Target: glucose-inhibited division protein B from Actinomycetota.

Target sequence: MLEDSLRGVEIVSRFEGAIVDVGSGAGVPGIPLAVSLPERDVTLLEANGRKCDFLREWAPPNARVVRGRAEEQETEAFGVAVAKALAPPPVAAEWCLPLVRPGGAVVLWIGETADVERVARVAEQVGGELSDEHEGLLVLRKVRHTPAGFPRRTGVARKRPLR

Starting nanobody, numbered sequentially along the chain: QVQLVESGGGLVQAGGSLRLSCAASRRSDNILFMAWFRQAPGKEREFVAKIVPKGGWTTYGDSVKGRFTISRDNAEYLVYLQMDSLKPEDTAVYYCAALELIRVGGTDELPEYWGQGTQVTVSS

Predicted complex (target, then binder):
Amino acid sequence: MLEDSLRGVEIVSRFEGAIVDVGSGAGVPGIPLAVSLPERDVTLLEANGRKCDFLREWAPPNARVVRGRAEEQETEAFGVAVAKALAPPPVAAEWCLPLVRPGGAVVLWIGETADVERVARVAEQVGGELSDEHEGLLVLRKVRHTPAGFPRRTGVARKRPLR
Amino acid sequence: QVQLVESGGGLVQAGGSLRLSCAASRRSDNILFMAWFRQAPGKEREFVAKIVPKGGWTTYGDSVKGRFTISRDNAEYLVYLQMDSLKPEDTAVYYCAALELIRVGGTDELPEYWGQGTQVTVSS
């Protein structure tokens, strides 16, 4: 039993509601999560059409593929957002937090060099706060509604990252 | 590095039945799906059926619903495709495939594995 993607199952299970895997790519962690949590609805959000074709081929029954970008999705529609290798962690935090309603969470898979203090500062600007860091996972609780001005227009988070 | 070996293909008359088997070279609790695909000459590869071993969920292509059944041997890494009410248009090479969750260099990946295929020919 392993692994990076499944490490978050316990954490994700503590928060109710639908799960969105932002920038799902090859389906990690979204597909393993959907298989491990058969009672949860999972959205595999991915902008690239060929990656979406792969995701649709392999998605379990409780997962649906949405072709699109995070900035363009309905705000606060999810209980949990997850992301791995989506972008530098501060950018991922800005993309994910507007998707989650207060009381929910964002779970980020991060590398050893991630600037966790910057992620915490960005989360505070976008309605969240850092609540846990454990073995390459950051948990950001959504504690306030998404502030006015977020999500910023498509592409802005990456071009002009929050500090 | 899972090798998949199909067996059970052959010639059968329309209306008949055939059972395909797929064996994985090793047991893995991290195989998330096993599936069957088929490809007839001059056509694109078509999804037939898939099963999630850990829950038993199955999904079928529209052209085979109600006629084909995917199942798994509880003892292990064997997956079957029971094909009933066969039609000439079911003639194809049938491929077994799997999606496994593995860890490479500290990161998870979902590689696909494919068998070599087994021929099914349905005569009228």
């Amino acid at each position: 039993m392993l692994e990076d993607s499944l490490r978050g199952v316990e954490i994700v299970s503590r928060f109710e509601g639908a799960i969105v895997d932002v920038g799902s790519g090859a389906g990690v962690p979204g597909i393993p999560l959907a298989v491990s949590l058969p009672e949860r609805d999972v959205t595999l959000l991915e902008a690239n059409g060929r990656k979406c074709d792969f995701l649709r081929e392999w998605a379990p029954p409780n997962a649906r593929v949405v072709r699109g970008r995070a900035e363009e999705q309905e705000t606060e529609a999810f209980g949990v957002a997850v992301a791995k290798a989506l972008a530098p962690p501060p950018v991922a935090a800005e993309w994910c937090l507007p998707l989650v309603r207060p009381g929910g969470a964002v779970v980020l898979w991060i590398g050893e060099t991630a600037d966790v203090e910057r992620v915490a500062r960005v989360a505070e600007q976008v309605g969240g706060e850092l609540s846990d860091e454990h073995e390459g996972l950051l948990v950001l609780r959504k504690v306030r509604h998404t502030p006015a001005g977020f999500p910023r227009r498509t592409g802005v988070a990456r071009k002009r990252p929050l500090r | 590095q899972v090798q998949l070996v199909e067996s059970g293909g052959g010639l059968v008359q329309a209306g008949g039945s055939l059972r395909l088997s797929c064996a994985a070279s090793r047991r893995s609790d991290n195989i998330l799906f096993m599936a069957w695909f088929r490809q007839a000459p001059g056509k694109e590869r078509e999804f037939v059926a898939k099963i999630v071993p850990k829950g038993g969920w199955t999904t079928y292509g529209d052209s085979v619903k109600g006629r084909f059944t995917i199942s798994r041997d509880n003892a292990e890494y064997l997956v079957y495709l029971q094909m009933d009410s066969l039609k000439p248009e079911d003639t194809a090479v049938y491929y077994c495939a799997a999606l496994e969750l593995i860890r490479v260099g500290g990161t998870d990946e979902l590689p696909e594995y494919w068998g070599q295929g087994t021929q099914v020919t349905v005569s009228s």

All structures and binding effects here were computed rather than measured, and would need confirming by experiment.

## Variant 1: position 99

With Leu99 to Asp swapped in, the nanobody ended up a far weaker predicted binder. The leucine, in CDR3, had rested against target Phe54 and Trp58, whereas the variant could not be placed reliably on the target. With no new contacts to inspect, one plausible cause was the cost of burying a charge against two aromatic rings. The starting design remained the reference.

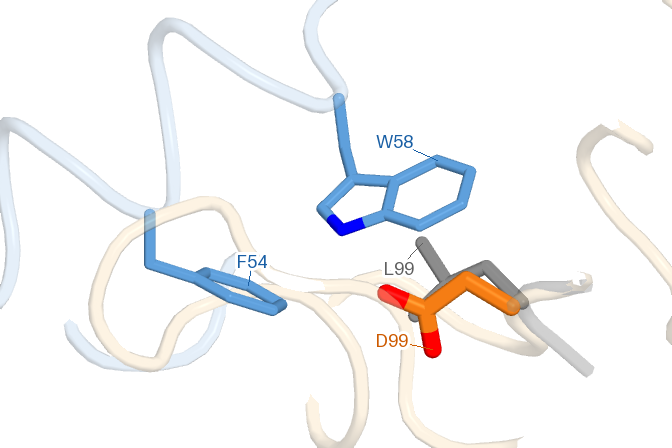
Leu99 to Asp, overlaid on the earlier pose by target Phe54 and Trp58, with the old side chain gray, the new orange and target residues blue. In every panel, a dashed line is a polar contact in that particular model; the text counts only contacts that most of the models share.

## Variant 2: position 33

In our computational screen, Phe33 to Ile was predicted to strengthen binding greatly. This CDR1 phenylalanine had lain against target Trp58, Ala59 and Pro60. Isoleucine kept only Trp58 and Pro60, and binder Leu110 lost touch with target Gly27. The contacts did not explain the gain, though a smaller, branched hydrophobic group may have fitted more comfortably. This variant became the reference.

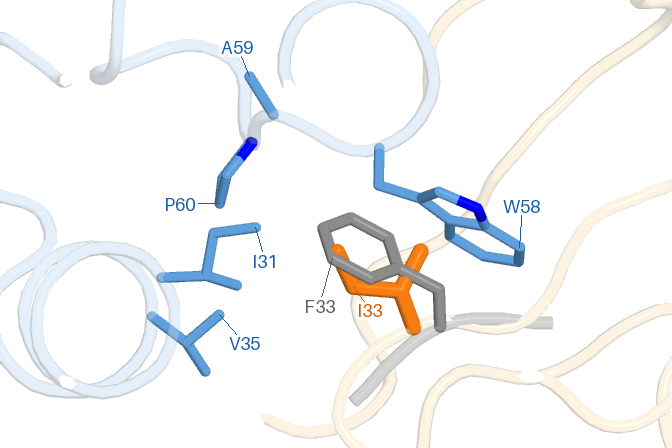
Phe33 to Ile, with target Trp58, Ala59 and Pro60.

## Variant 3: positions 106, 108 and 110

In the variant combining Gly106 to Ile, Asp108 to Gly and Leu110 to Phe, all in CDR3, predicted binding was far weaker than in the reference. Ile106 reached target Gly136, and Phe110 added packing with target Gly27 and Pro32. However, Gly108 gave up the aspartate's hydrogen bonds to target Asp4 and Ser5, and binder Thr107 lost its bond to target Lys84. The polar losses may have outweighed the extra packing. None of the swaps was kept.

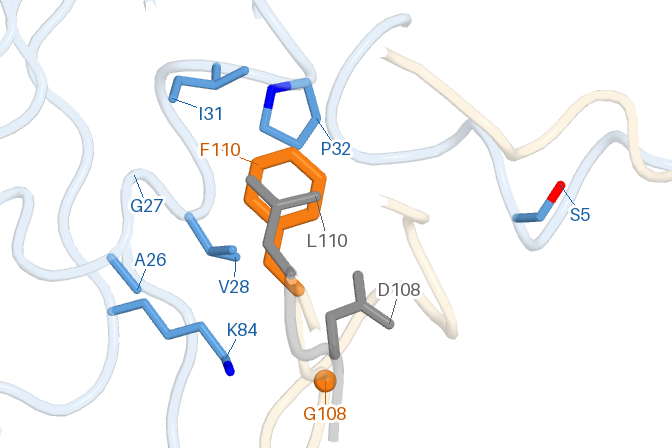
Leu110 to Phe and Asp108 to Gly, with target Ser5, Gly27, Val28, Ile31, Pro32 and Lys84.

## Variant 4: positions 54, 108 and 111

Together, Lys54 to Arg, Asp108 to Glu and Pro111 to Ala strengthened modelled binding. In CDR2, where lysine had lacked a steady partner, Arg54 formed a salt bridge with target Glu3 and leaned on Val35. Binder Asp108 had made hydrogen bonds, but close to the like charges of target Glu3 and Asp4. The longer glutamate instead paired with target Arg7, bonded to its backbone, touched Leu6 and made a backbone hydrogen bond to Lys84.

Binder position 111 had no lasting contact before or after. Better charge matching probably helped, although no single swap could be credited. All three entered the new reference.

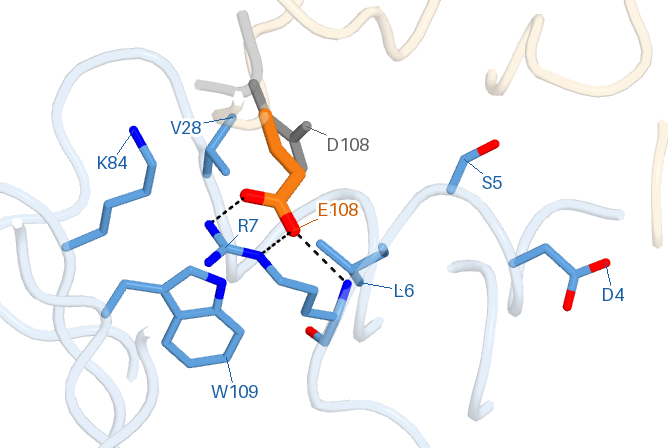
Asp108 to Glu, with target Asp4, Ser5, Leu6, Arg7 and Lys84.

## Variant 5: positions 101, 108 and 109

Swapping Leu101 to Asp, Glu108 to Asp and Glu109 to Phe in CDR3 gave a much weaker predicted binder. Leu101 had nestled among target Leu2, Ser5, Leu6 and Pro32, a largely nonpolar patch that aspartate only grazed. Binder Asp108 lost the salt bridge to target Arg7 and sat near the acidic Asp4, while binder Phe109 found no steady partner. Either aspartate could have done the damage, and the reference stood.

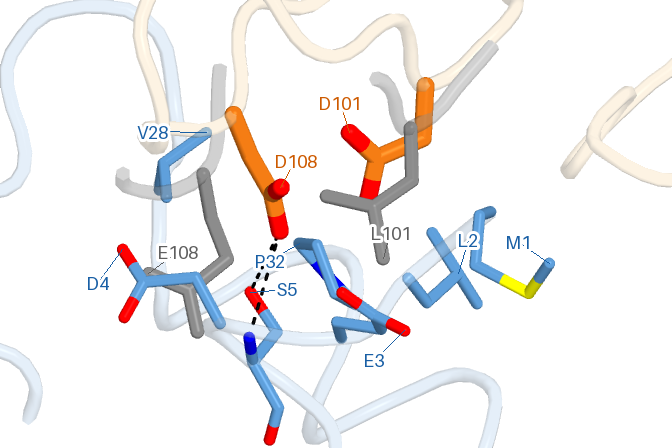
Glu108 to Asp and Leu101 to Asp, with target Leu2, Asp4, Ser5 and Pro32.

## Variant 6: position 110

Leu110 to Asp was predicted to weaken binding sharply. Leucine had covered target Gly27, Val28 and Ile31, whereas aspartate met Ala26 and Val28. This stretch of the target offered no positive side chain, so the carboxylate probably shed water without compensation. The swap was dropped.

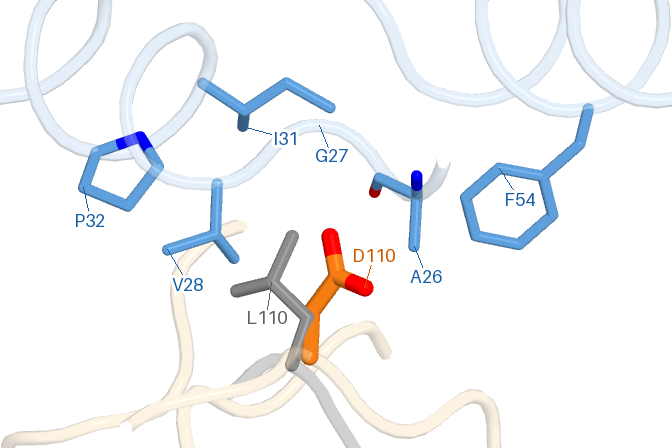
Leu110 to Asp, with target Ala26, Gly27, Val28 and Ile31.

## Variant 7: position 30

In the Asn30 to Ser variant, computed binding was about as strong as in the reference. The CDR1 asparagine had hydrogen-bonded to target Ser5, which the shorter serine scarcely reached. That bond apparently contributed little, perhaps because water could replace it. Asn30 stayed.

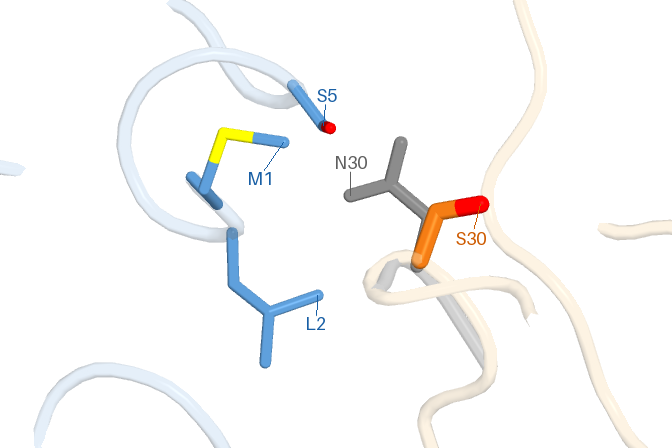
Asn30 to Ser, with target Met1, Leu2 and Ser5.

## Variant 8: positions 59, 107 and 108

Thr59 to Phe, Thr107 to Gln and Glu108 to Ile jointly weakened predicted binding. Phe59, in CDR2, gained packing against target Pro61, and Gln107 hydrogen-bonded to target Lys84, where threonine had simply rested. Ile108 lay against target Met1 and Asp4, without glutamate's links to Arg7 and Lys84. Losing those links was a likely cost, though it was not isolated. The reference was unchanged.

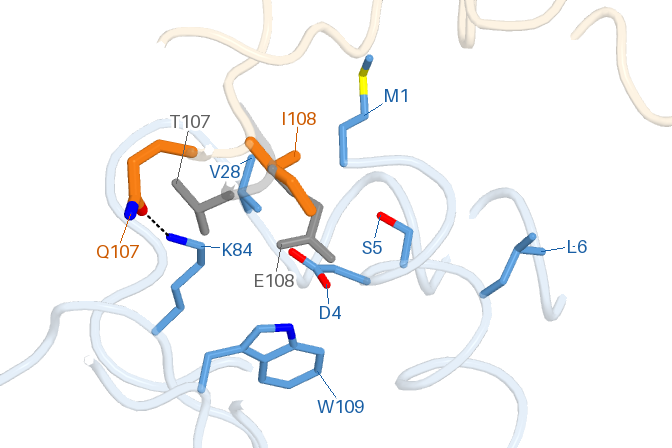
Glu108 to Ile and Thr107 to Gln, with target Met1, Asp4 and Lys84.

## Variant 9: positions 33, 50 and 112

With Ile33 to Arg, Lys50 to Gly and Glu112 to Ser swapped in, the nanobody came out a weaker binder in the prediction. Arg33 stayed on target Trp58 but traded Pro60 packing for a hydrogen bond to the Ala59 backbone. Removing the CDR2 lysine erased bonds to the backbone of target Glu57 and Ala59. In CDR3, Ser112 still touched target Trp58 but no longer hydrogen-bonded to it. The thinner polar network may have been responsible, and the swaps were discarded.

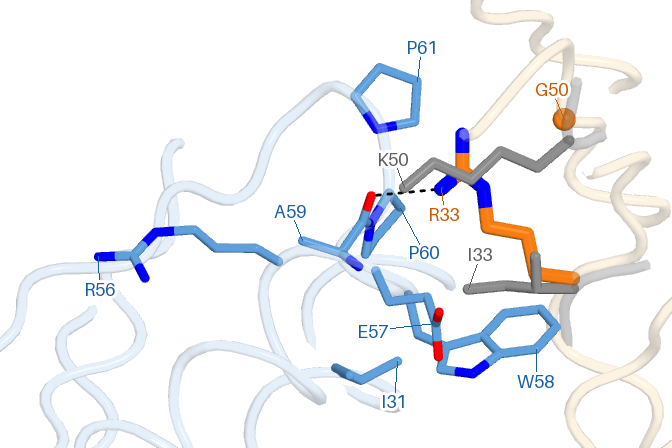
Ile33 to Arg and Lys50 to Gly, with target Glu57, Trp58, Ala59 and Pro60.

## Variant 10: position 112

In our screen, Glu112 to Trp was predicted to weaken binding severely. Glutamate had lain against target Trp58 and hydrogen-bonded to it, despite the like charge of nearby Glu57. The new tryptophan met only target Phe54. Relief from repulsion seemingly could not make up for the lost bond and the added bulk, so Glu112 was retained.

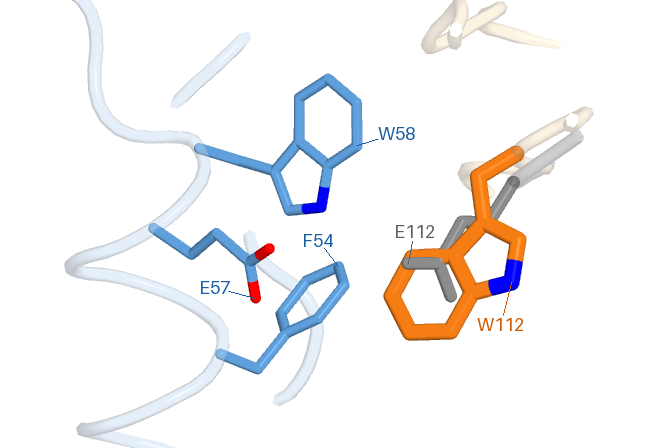
Glu112 to Trp, with target Phe54, Glu57 and Trp58.

## Variant 11: position 99

In the Leu99 to Tyr variant, modelled binding was far weaker than in the reference. Tyrosine kept leucine's contacts with target Ile31 and Trp58, added Phe54 and bonded to the Ala26 backbone, so its own contacts did not account for the result. The larger ring may have displaced CDR3, since binder Leu101 lost target Leu6 and binder Arg103 lost its bond to target Ser5. Leu99 stayed.

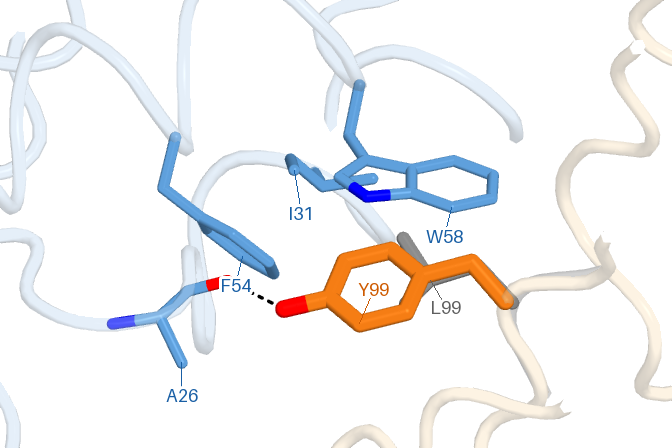
Leu99 to Tyr, with target Ala26, Ile31, Phe54 and Trp58.

## Variant 12: position 107

Thr107 to Glu left predicted binding essentially unchanged. Threonine had rested on target Lys84, and glutamate formed salt bridges with both that lysine and target Arg7. Meanwhile, binder Glu108 lost its backbone bond to the same lysine. The changes may have cancelled, or the new bridges may have been worth little in water. The reference kept Thr107.

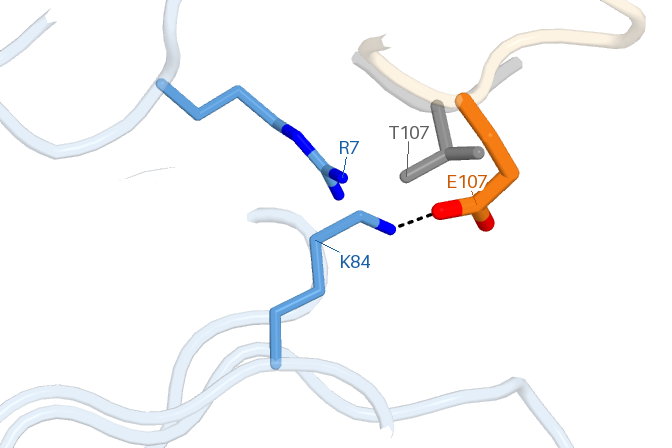
Thr107 to Glu, with target Arg7 and Lys84.

## Variant 13: position 110

After swapping Leu110 to Thr, the nanobody was predicted to bind much like the reference. Packing against target Gly27, Val28 and Ile31 gave way to a hydrogen bond with the Ala26 backbone. This suggested that the earlier aspartate had suffered more from its charge than from the loss of leucine's packing. Leu110 was carried forward.

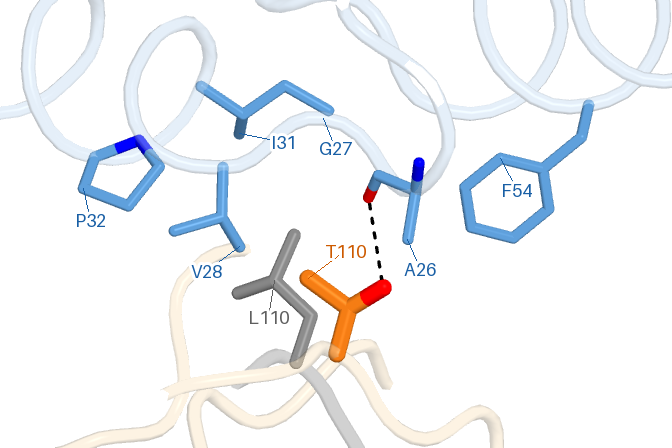
Leu110 to Thr, with target Ala26, Gly27, Val28 and Ile31.

## Variant 14: positions 29, 108 and 112

The combination of Asp29 to Leu, Glu108 to Trp and Glu112 to Tyr was computed to weaken binding greatly. Position 29, in CDR1, only brushed the target either way. Trp108 engaged target Asp4 and kept the backbone bond to Lys84, but lost Arg7. Tyr112 lay against target Phe54 and Trp58, bonding to the Ala26 backbone instead of Trp58. The two rings probably substituted poorly for the glutamates' polar pairings, and the reference held.

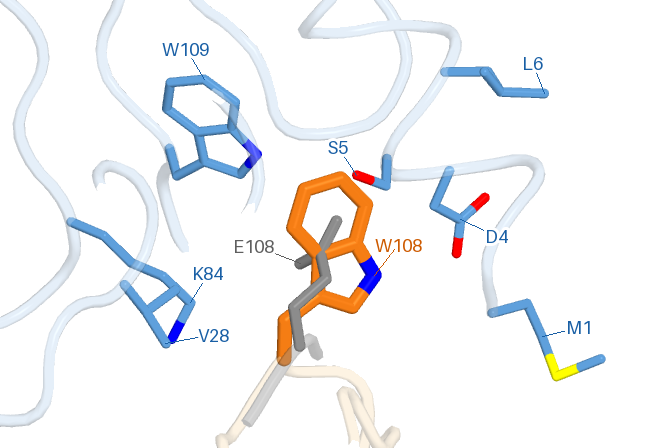
Glu108 to Trp, with target Asp4, Leu6 and Lys84.

## Variant 15: position 57

In the Trp57 to Arg variant, predicted binding was stronger than in the reference. This CDR2 tryptophan had been resting on target Pro38 alone. Arginine kept that contact, added target Pro61 and hydrogen-bonded to Asn62. Binder Lys50 also gained a bond to the target Arg56 backbone, and binder Glu112 regained target Phe54. A flexible chain with a polar tip seemed to suit prolines bordered by an asparagine. This variant became the reference.

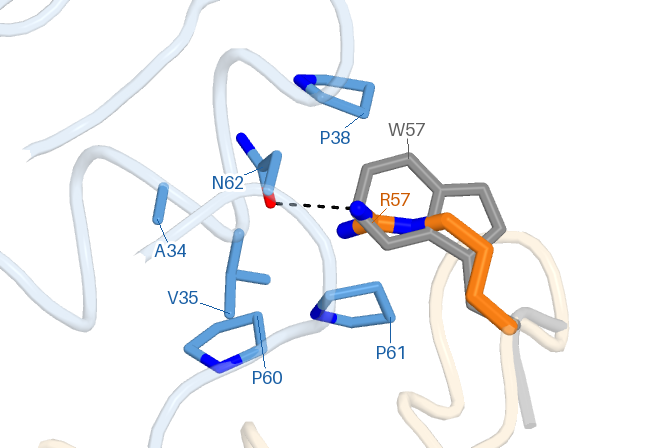
Trp57 to Arg, with target Pro38, Pro61 and Asn62.

## Variant 16: positions 29, 99 and 108

Asp29 to Gly, Leu99 to Phe and Glu108 to Asp together weakened computed binding by a wide margin. Gly29 lost contact with target Met1, while Phe99 sat on target Trp58 as leucine had. Asp108 lost the links to target Leu6, Arg7 and Lys84 and merely skimmed the surface. Both the shorter acid and the bulkier ring echoed earlier setbacks, but their effects could not be separated. Nothing was kept.

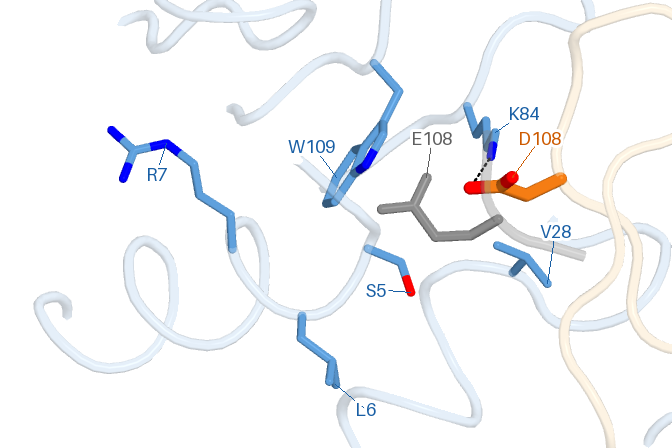
Glu108 to Asp, with target Ser5, Leu6, Arg7 and Lys84.

## Variant 17: position 32

Swapping Leu32 to Phe produced a weaker predicted binder. The CDR1 leucine had touched target Leu2, Pro32 and Val35, and phenylalanine kept only the last two. The bridge from binder Arg54 to target Glu3 also disappeared, as did the bond from binder Asn30 to target Ser5. The ring may have nudged the target's N-terminal segment away. Leu32 was retained.

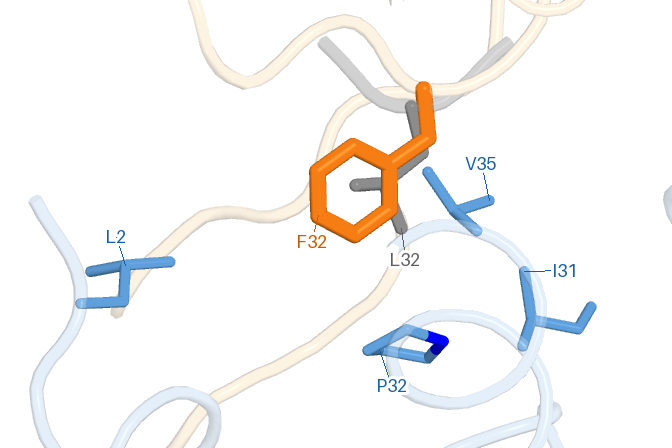
Leu32 to Phe, with target Leu2, Pro32 and Val35.

## Final design

Variant 15 was the best overall and was predicted to bind far more strongly than the start. It carried Phe33 to Ile, Lys54 to Arg, Trp57 to Arg, Asp108 to Glu and Pro111 to Ala.

Final sequence: QVQLVESGGGLVQAGGSLRLSCAASRRSDNILIMAWFRQAPGKEREFVAKIVPRGGRTTYGDSVKGRFTISRDNAEYLVYLQMDSLKPEDTAVYYCAALELIRVGGTEELAEYWGQGTQVTVSS

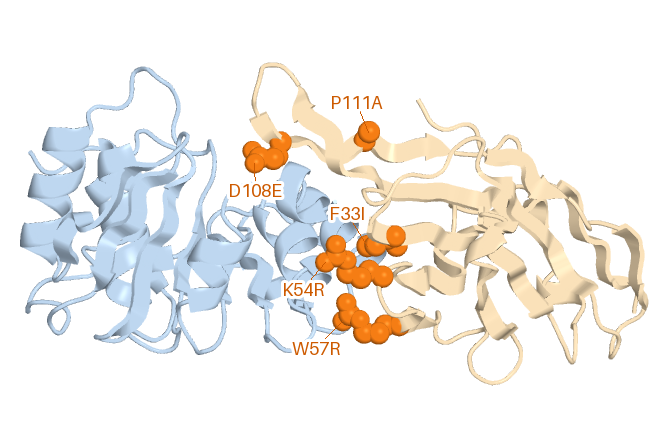
The whole final complex, with the target pale blue, the binder pale orange and side chains that differ from the start as orange spheres.

## What the target wanted

The predictions favored compact aliphatic side chains around target Trp58, supplied by binder Ile33, Ala35, Ala97 and Leu99. Binder Leu32 and Leu101 covered a second nonpolar patch around target Leu2 and Pro32. In single swaps at positions 32, 33 and 99, leucine or isoleucine always outperformed the aromatic alternative.

Around those patches, the predictions favored long, charged binder side chains with specific partners: Lys50 with the backbone of target residues 56, 57 and 59, Arg54 with target Glu3, Arg57 with target Asn62, Glu108 with target Arg7, and Glu112 with target Trp58. Single swaps supported Arg57 and Glu112, whereas the other three rested on combined changes.

The modelled binder tolerated serine at 30, glutamate at 107 and threonine at 110, without benefit. The clearest things to avoid were aspartate at 99 or 110, aromatic bulk at 32, 33, 99 or 112 and, less certainly, replacing Leu101 or Glu108. Extra contacts alone did not reliably improve predicted binding.